The starting design was a nanobody set against a DUF6572 domain-containing protein from Cohnella, with its CDR3 loop lying across a largely helical surface.

Target sequence (possibly one domain of the protein): MSISESNVVDFIGTDRNENKVYLSISDHLGWTEAEEYNHLLLLQEKLNTYIEFVKSGQIYEDYPDACDKKIEIVLYSKFEISPIVREFLTRAEGFLRELGITLNQITKSE

Starting nanobody: EVQLVESGGGLVQPGGSLRLSCAASGVTSNVLAMGWFRQAPGKGREFVATHARSTDYERTNYADSVKGRFTISRDNAGNSVYLQMNSLRAEDTAVYYCLFVRLTVGGRINLRFYWGQGTQVTVSS

Here is the predicted structure of the unmutated complex.
Amino acid sequence: MSISESNVVDFIGTDRNENKVYLSISDHLGWTEAEEYNHLLLLQEKLNTYIEFVKSGQIYEDYPDACDKKIEIVLYSKFEISPIVREFLTRAEGFLRELGITLNQITKSE
Amino acid sequence: EVQLVESGGGLVQPGGSLRLSCAASGVTSNVLAMGWFRQAPGKGREFVATHARSTDYERTNYADSVKGRFTISRDNAGNSVYLQMNSLRAEDTAVYYCLFVRLTVGGRINLRFYWGQGTQVTVSS
């Protein structure tokens, strides 16, 4: 499951030692000037799917253990993000924080 | 609602120059990028150039086919974007579309792509 499947939550997990639920996005796509604008559209739709999953309460129906935990979305990118993507994520992070959701981005070179 | 109006297209001989302009009307805050795309008859819309600016970076990008010949620029107020096209070739013949990319938030995350109506560039002897 990946960013290309906009209607799906790729992964959900908990950290035994943290009071958190992680919602992960697997992003294998590149950020060249030819790619990044279509890629941003996919990322927007993926984030909105995750937002609705939380806001609707579906997360608690599917994963009762998520109750009373902090929710974090983690974007795992195969490739280093570009400056326009960083600006997008900064604005998305601010919005998500108002909803009680944290957003983090990690580039995995392997 | 943002509206974009392109101008500056026309008929030009190979090796000639044109300068395209795109003026935005309406609210232009929260613009992530501005750019130019083109579409030749029977083909899809093709990337030409973009200009992205934020508080901590400024970046221009060009398709390989236009590097060194085309220059994108933006006025200081950010309401207009320009494309200087030099050393024009027949393969540059297309309708050129201006693009603004905005990001707004409200209930959800909304990227919005605003396209102009297009301006015809014809390079022909």

Every structure and effect on binding described here came from computation, not experiment. Residues are numbered sequentially along each chain, not by an antibody scheme.

In CDR3, I109 and L111 lay among mostly nonpolar target side chains, L103 and V105 covered target F88, R91 and F95, and V101 and F113 met target Y37. Binder R108 formed a salt bridge with target E45. Outside that loop, CDR1 L32 rested on target I84, E87 and R91, and framework F47 touched target E33.

I109→Y, in CDR3, ranked lower than the start. The isoleucine had nestled among target Q44, L47, I51, F88 and F95, with a backbone hydrogen bond to N48. The tyrosine design could not be placed reliably, perhaps because a long, rigid ring with a polar tip fitted this greasy site poorly.

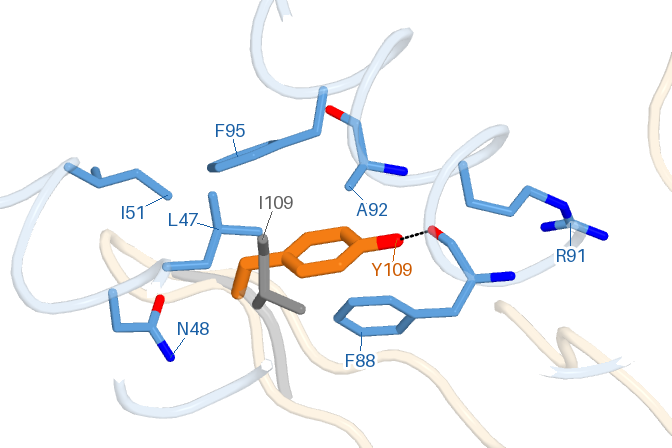
I109→Y near target L47, I51, F88 and F95, with the old side chain in gray, the new one in orange and target residues in blue. Dashes in these pictures mark polar contacts in a single prediction; only those that persist from model to model count as bonds in the text.

L111→W, also in CDR3, came out far behind the start. Leucine had lain against target L40 and F88 while its backbone hydrogen-bonded to Q44. No dependable pose emerged with tryptophan, which suggested too little room for an indole.

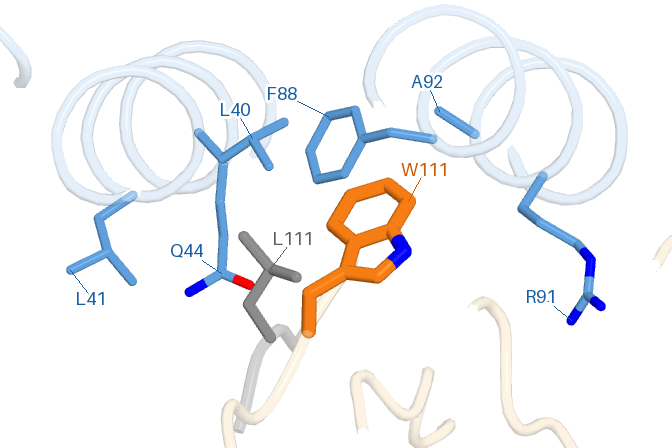
L111→W beside target L40, L41, Q44 and F88.

With I109→E, the design ranked far lower, and its position on the target was uncertain. Burying a carboxylate among target L47, I51 and two phenylalanines would strip away its water with no opposite charge in return, a likely cause. The start remained the best design so far.

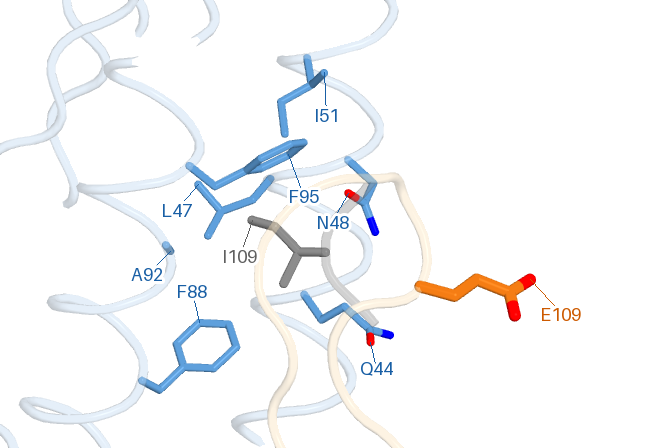
I109→E, laid onto the earlier design's pose, among target L47, I51, F88 and F95.

Y57→W, in CDR2, came out ahead in the prediction. Tyrosine had made no consistent contact, whereas tryptophan lay against target P83, I84 and E87. Its broader ring probably reached an exposed patch of helix, where proline offers a good surface for an aromatic face. Although binder L111 lost contact with target F88, W57 was carried forward.

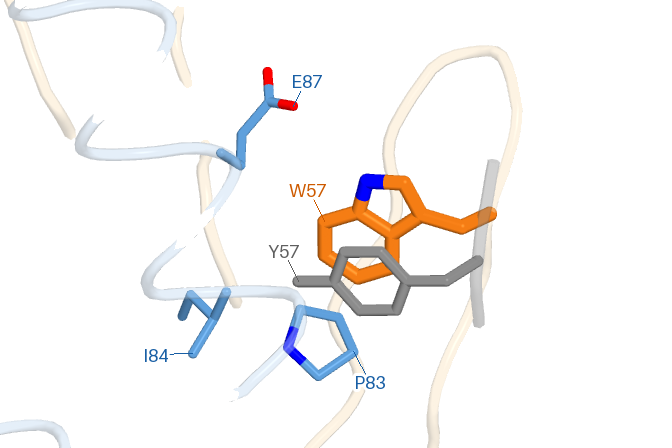
Y57→W next to target P83, I84 and E87.

On that background, V105→L in CDR3 left the ranking essentially unchanged. Valine had touched only target F95, and the longer leucine reached R91 too. Binder I109, however, lost contacts with target Q44 and A92, which may have cancelled the gain. The mutation was not kept.

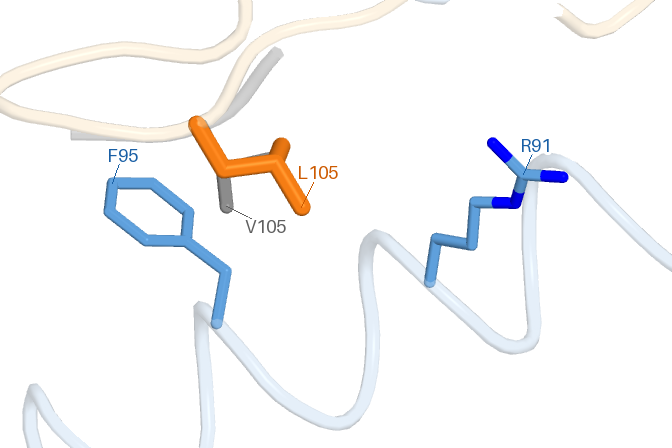
V105→L with target R91 and F95.

A33→S, in CDR1, came out about level with the best design so far. Serine preserved alanine's contact with target Y37 and added a hydrogen bond to it. Such a bond may merely repay the cost of taking a hydroxyl out of water. Alanine stayed.

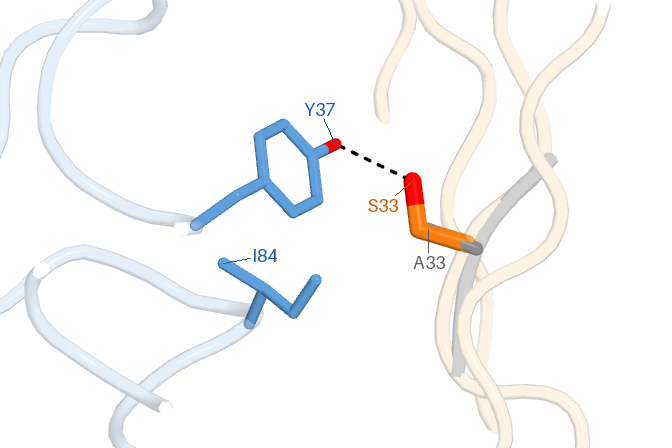
A33→S near target Y37 and I84.

The CDR3 mutation L103→K ranked far lower. Leucine had leaned on target F88 and R91, and the lysine design had no trustworthy pose. A positive charge plausibly suited neither the phenyl ring nor the like-charged arginine.

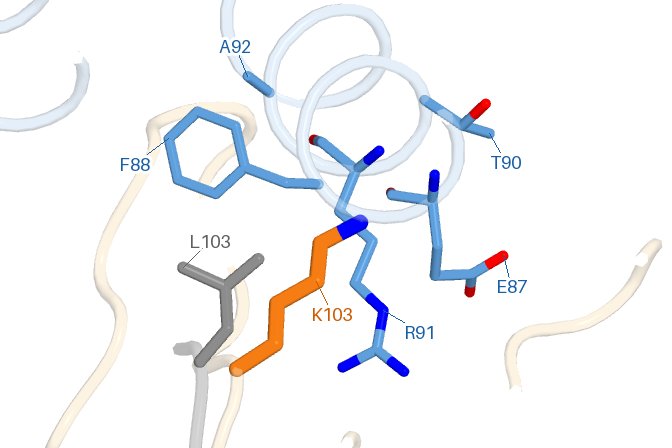
L103→K, laid onto the earlier design's pose, beside target E87, F88 and R91.

N110→G and F113→Y, made together in CDR3, came out behind. Position 110 only grazed target Q44 either way. F113 had contacted target Y37 and L41, while tyrosine met Y37 and L40 and hydrogen-bonded to E36. The nanobody shifted, gaining contacts at target P83, I84 and E87, but binder L32, A33 and F47 let go of target I84, Y37 and E33, respectively. Either a more flexible loop or the added hydroxyl could have been responsible.

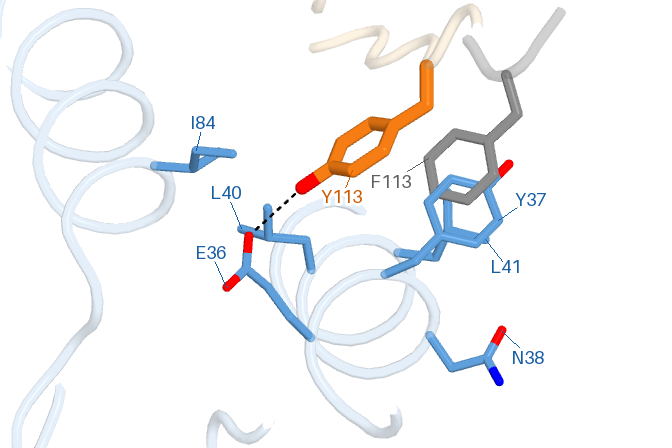
F113→Y among target E36, Y37, L40 and L41.

G107→E, in CDR3, made no appreciable difference. Glycine's backbone hydrogen bond to target K55 gave way to a salt bridge with the same lysine, apparently an even trade of polar interactions. Glycine was retained.

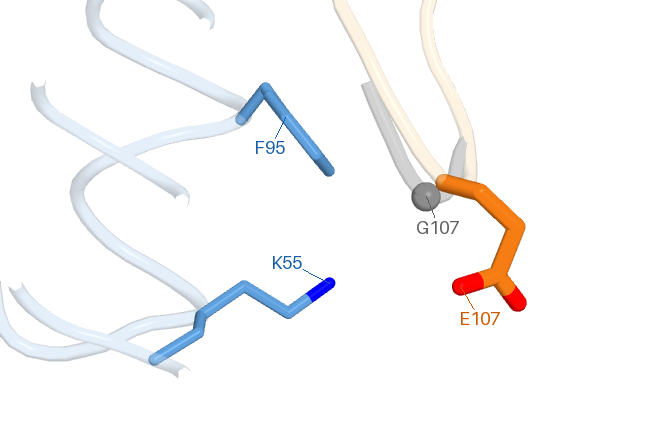
G107→E with target K55 and F95.

V101→Y put the design far behind in the prediction. This CDR3 valine had sat against target Y37, and with tyrosine the complex could not be modelled confidently. The large ring may have crowded its neighbours.

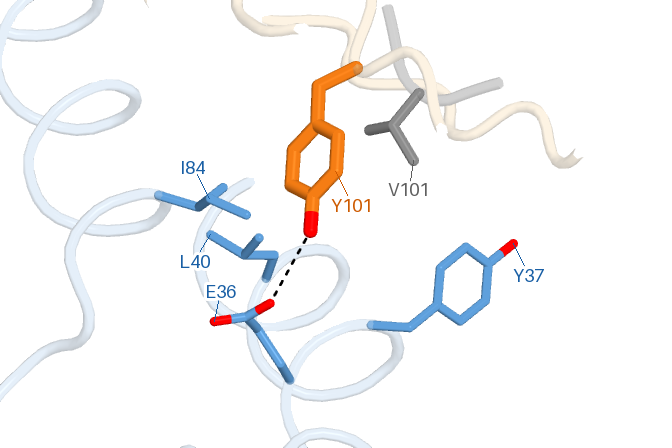
V101→Y near target E36, Y37, L40 and I84.

V101→N also ranked far lower and gave no reliable placement. Asparagine is close to valine in size, so bulk alone could not explain both results. The site beside target Y37 seemed to favor a side chain both compact and nonpolar.

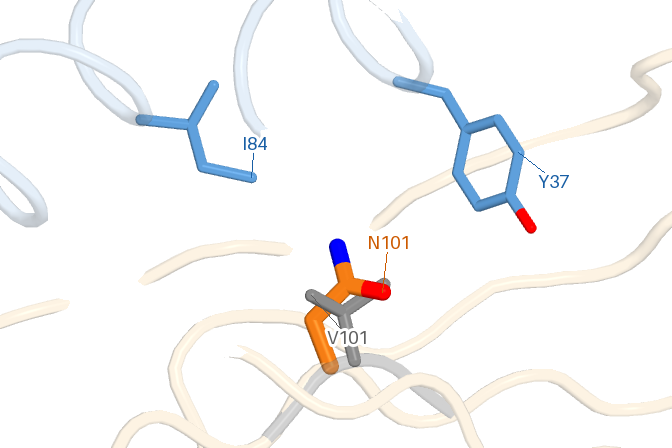
V101→N beside target Y37 and I84.

Pairing N30→S in CDR1 with W57→Y in CDR2 lowered the ranking. N30 had only brushed target R91, and S30 made a backbone hydrogen bond to it. Y57 kept target P83 but gave up I84 and E87. Elsewhere, binder L111 regained target F88, while contacts to target Y37 and A92 were lost. Given the earlier result for Y57→W alone, removing tryptophan was the likely cost, though serine's own effect was not isolated.

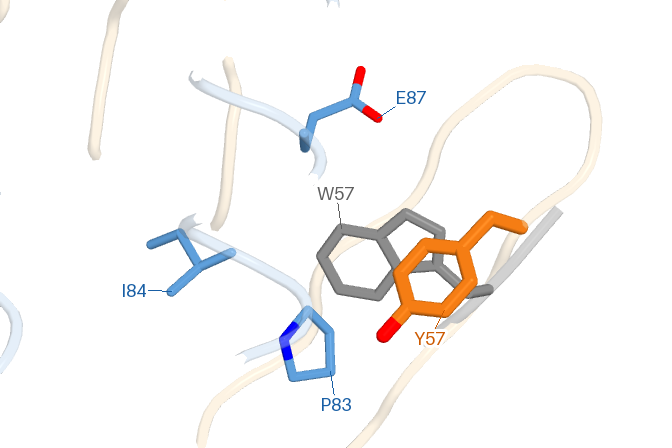
W57→Y next to target P83, I84 and E87.

A design carrying V31→T in CDR1 and L111→T in CDR3 came out far behind, with no settled pose. V31 had scarcely reached target R91, whereas L111 had contacted target L40, L41 and Q44. That made the shorter, more polar residue at 111 the stronger suspect, but the two mutations were not tested separately.

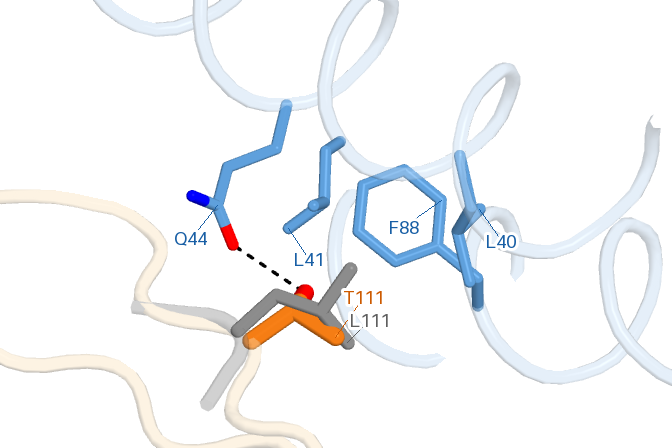
L111→T among target L40, L41, Q44 and F88.

A52→V, in CDR2, ranked far higher. Alanine had hardly reached target I84, while valine fitted against P83, I84 and E87, its two extra methyl groups probably filling a gap. Nearby contacts rearranged: binder A33 moved from target Y37 to I84, framework F37 met target Y37, and the backbone of binder R53 hydrogen-bonded to target R91. Binder T50 and W57 lost target Y37 and I84, respectively. V52 joined W57 in the best design so far.

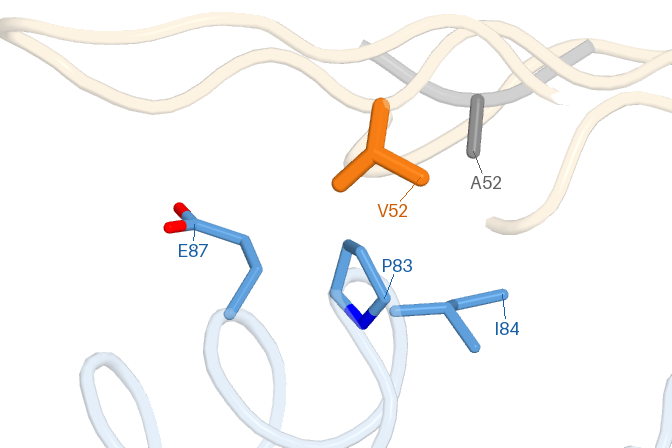
A52→V with target P83, I84 and E87.

V52→N fell far behind that design. Asparagine only skimmed target P83 and I84, binder R53 lost its hydrogen bond to target R91, and binder L111 parted from target F88. Taken with alanine, this implied that position 52 needed both enough volume and a nonpolar surface.

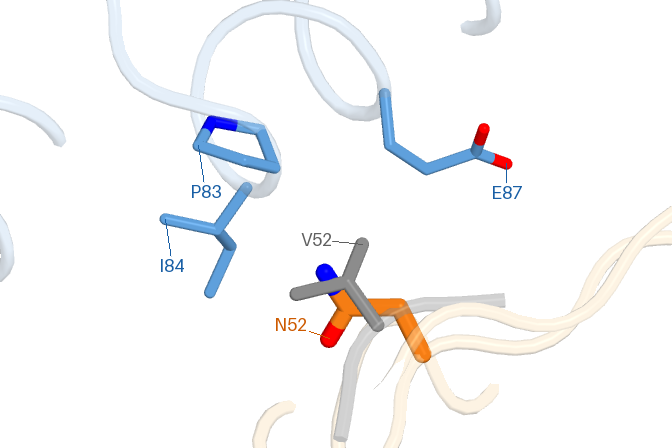
V52→N with target P83, I84 and E87.

A33→S and V105→L, introduced together, came out ahead. S33 touched target I84 as alanine had, and L105 added target R91 to its contact with F95. Binder T50 gained a hydrogen bond to target Y37, while binder L32 lost target R91 and binder G107 lost its bond to target K55. Each mutation had been neutral alone, but before V52 was present, so the gain could have reflected the pairing or the new background. The contacts did not settle which. Both were carried forward.

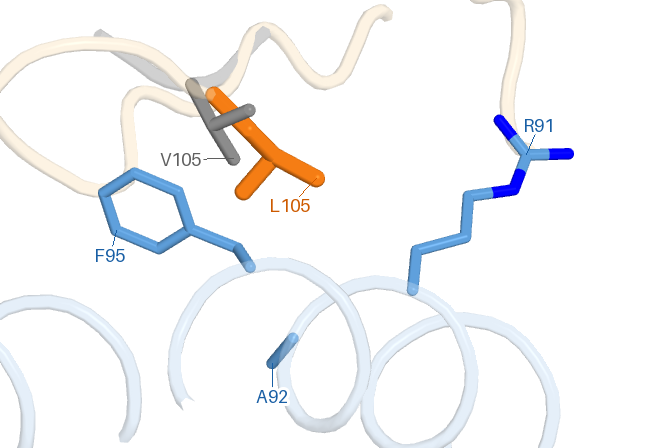
V105→L near target R91, A92 and F95.

G106→E, in CDR3, ranked about the same as the best design so far. Glutamate, like glycine, made only glancing contact with target F95, so its charge probably stayed in water. Binder G107 recovered its backbone hydrogen bond to target K55 without evident benefit, and the mutation was not kept.

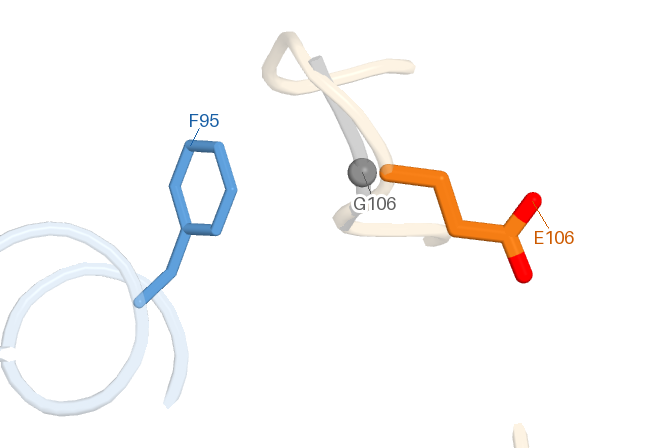
G106→E beside target F95.

The best design overall carried A33→S, A52→V, Y57→W and V105→L. It ranked far higher than the start, and its interface was predicted with confidence.

Final nanobody: EVQLVESGGGLVQPGGSLRLSCAASGVTSNVLSMGWFRQAPGKGREFVATHVRSTDWERTNYADSVKGRFTISRDNAGNSVYLQMNSLRAEDTAVYYCLFVRLTLGGRINLRFYWGQGTQVTVSS

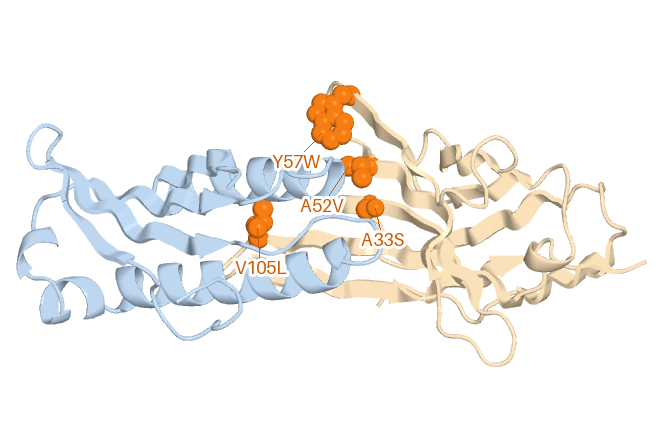
The whole final complex, with the target in pale blue, the binder in pale orange and the side chains that differ from the start as orange spheres.

For this target, the predictions favored a binder built around modestly sized aliphatic side chains in CDR3: V101 on target Y37, L103 on target F88 and R91, I109 among target L47, I51, F88 and F95, and L111 against target L40, L41 and F88. Backbone hydrogen bonds to target Q44 and N48 and the salt bridge from binder R108 to target E45 accompanied this core in both the starting and final designs. The predictions also favored extending the nonpolar contact through CDR2 onto the target helix around P83, I84 and E87, with a compact, branched valine at 52 and a broad tryptophan at 57. Binder S33 and L105 helped only when tested together, with V52 present.

They disfavored charge at binder positions 103 and 109, large aromatic rings at 101, 109 and 111, and a polar amide at 52 or 101. Glutamate at 106 or 107 was tolerated, but even a new salt bridge brought no predicted gain in binding.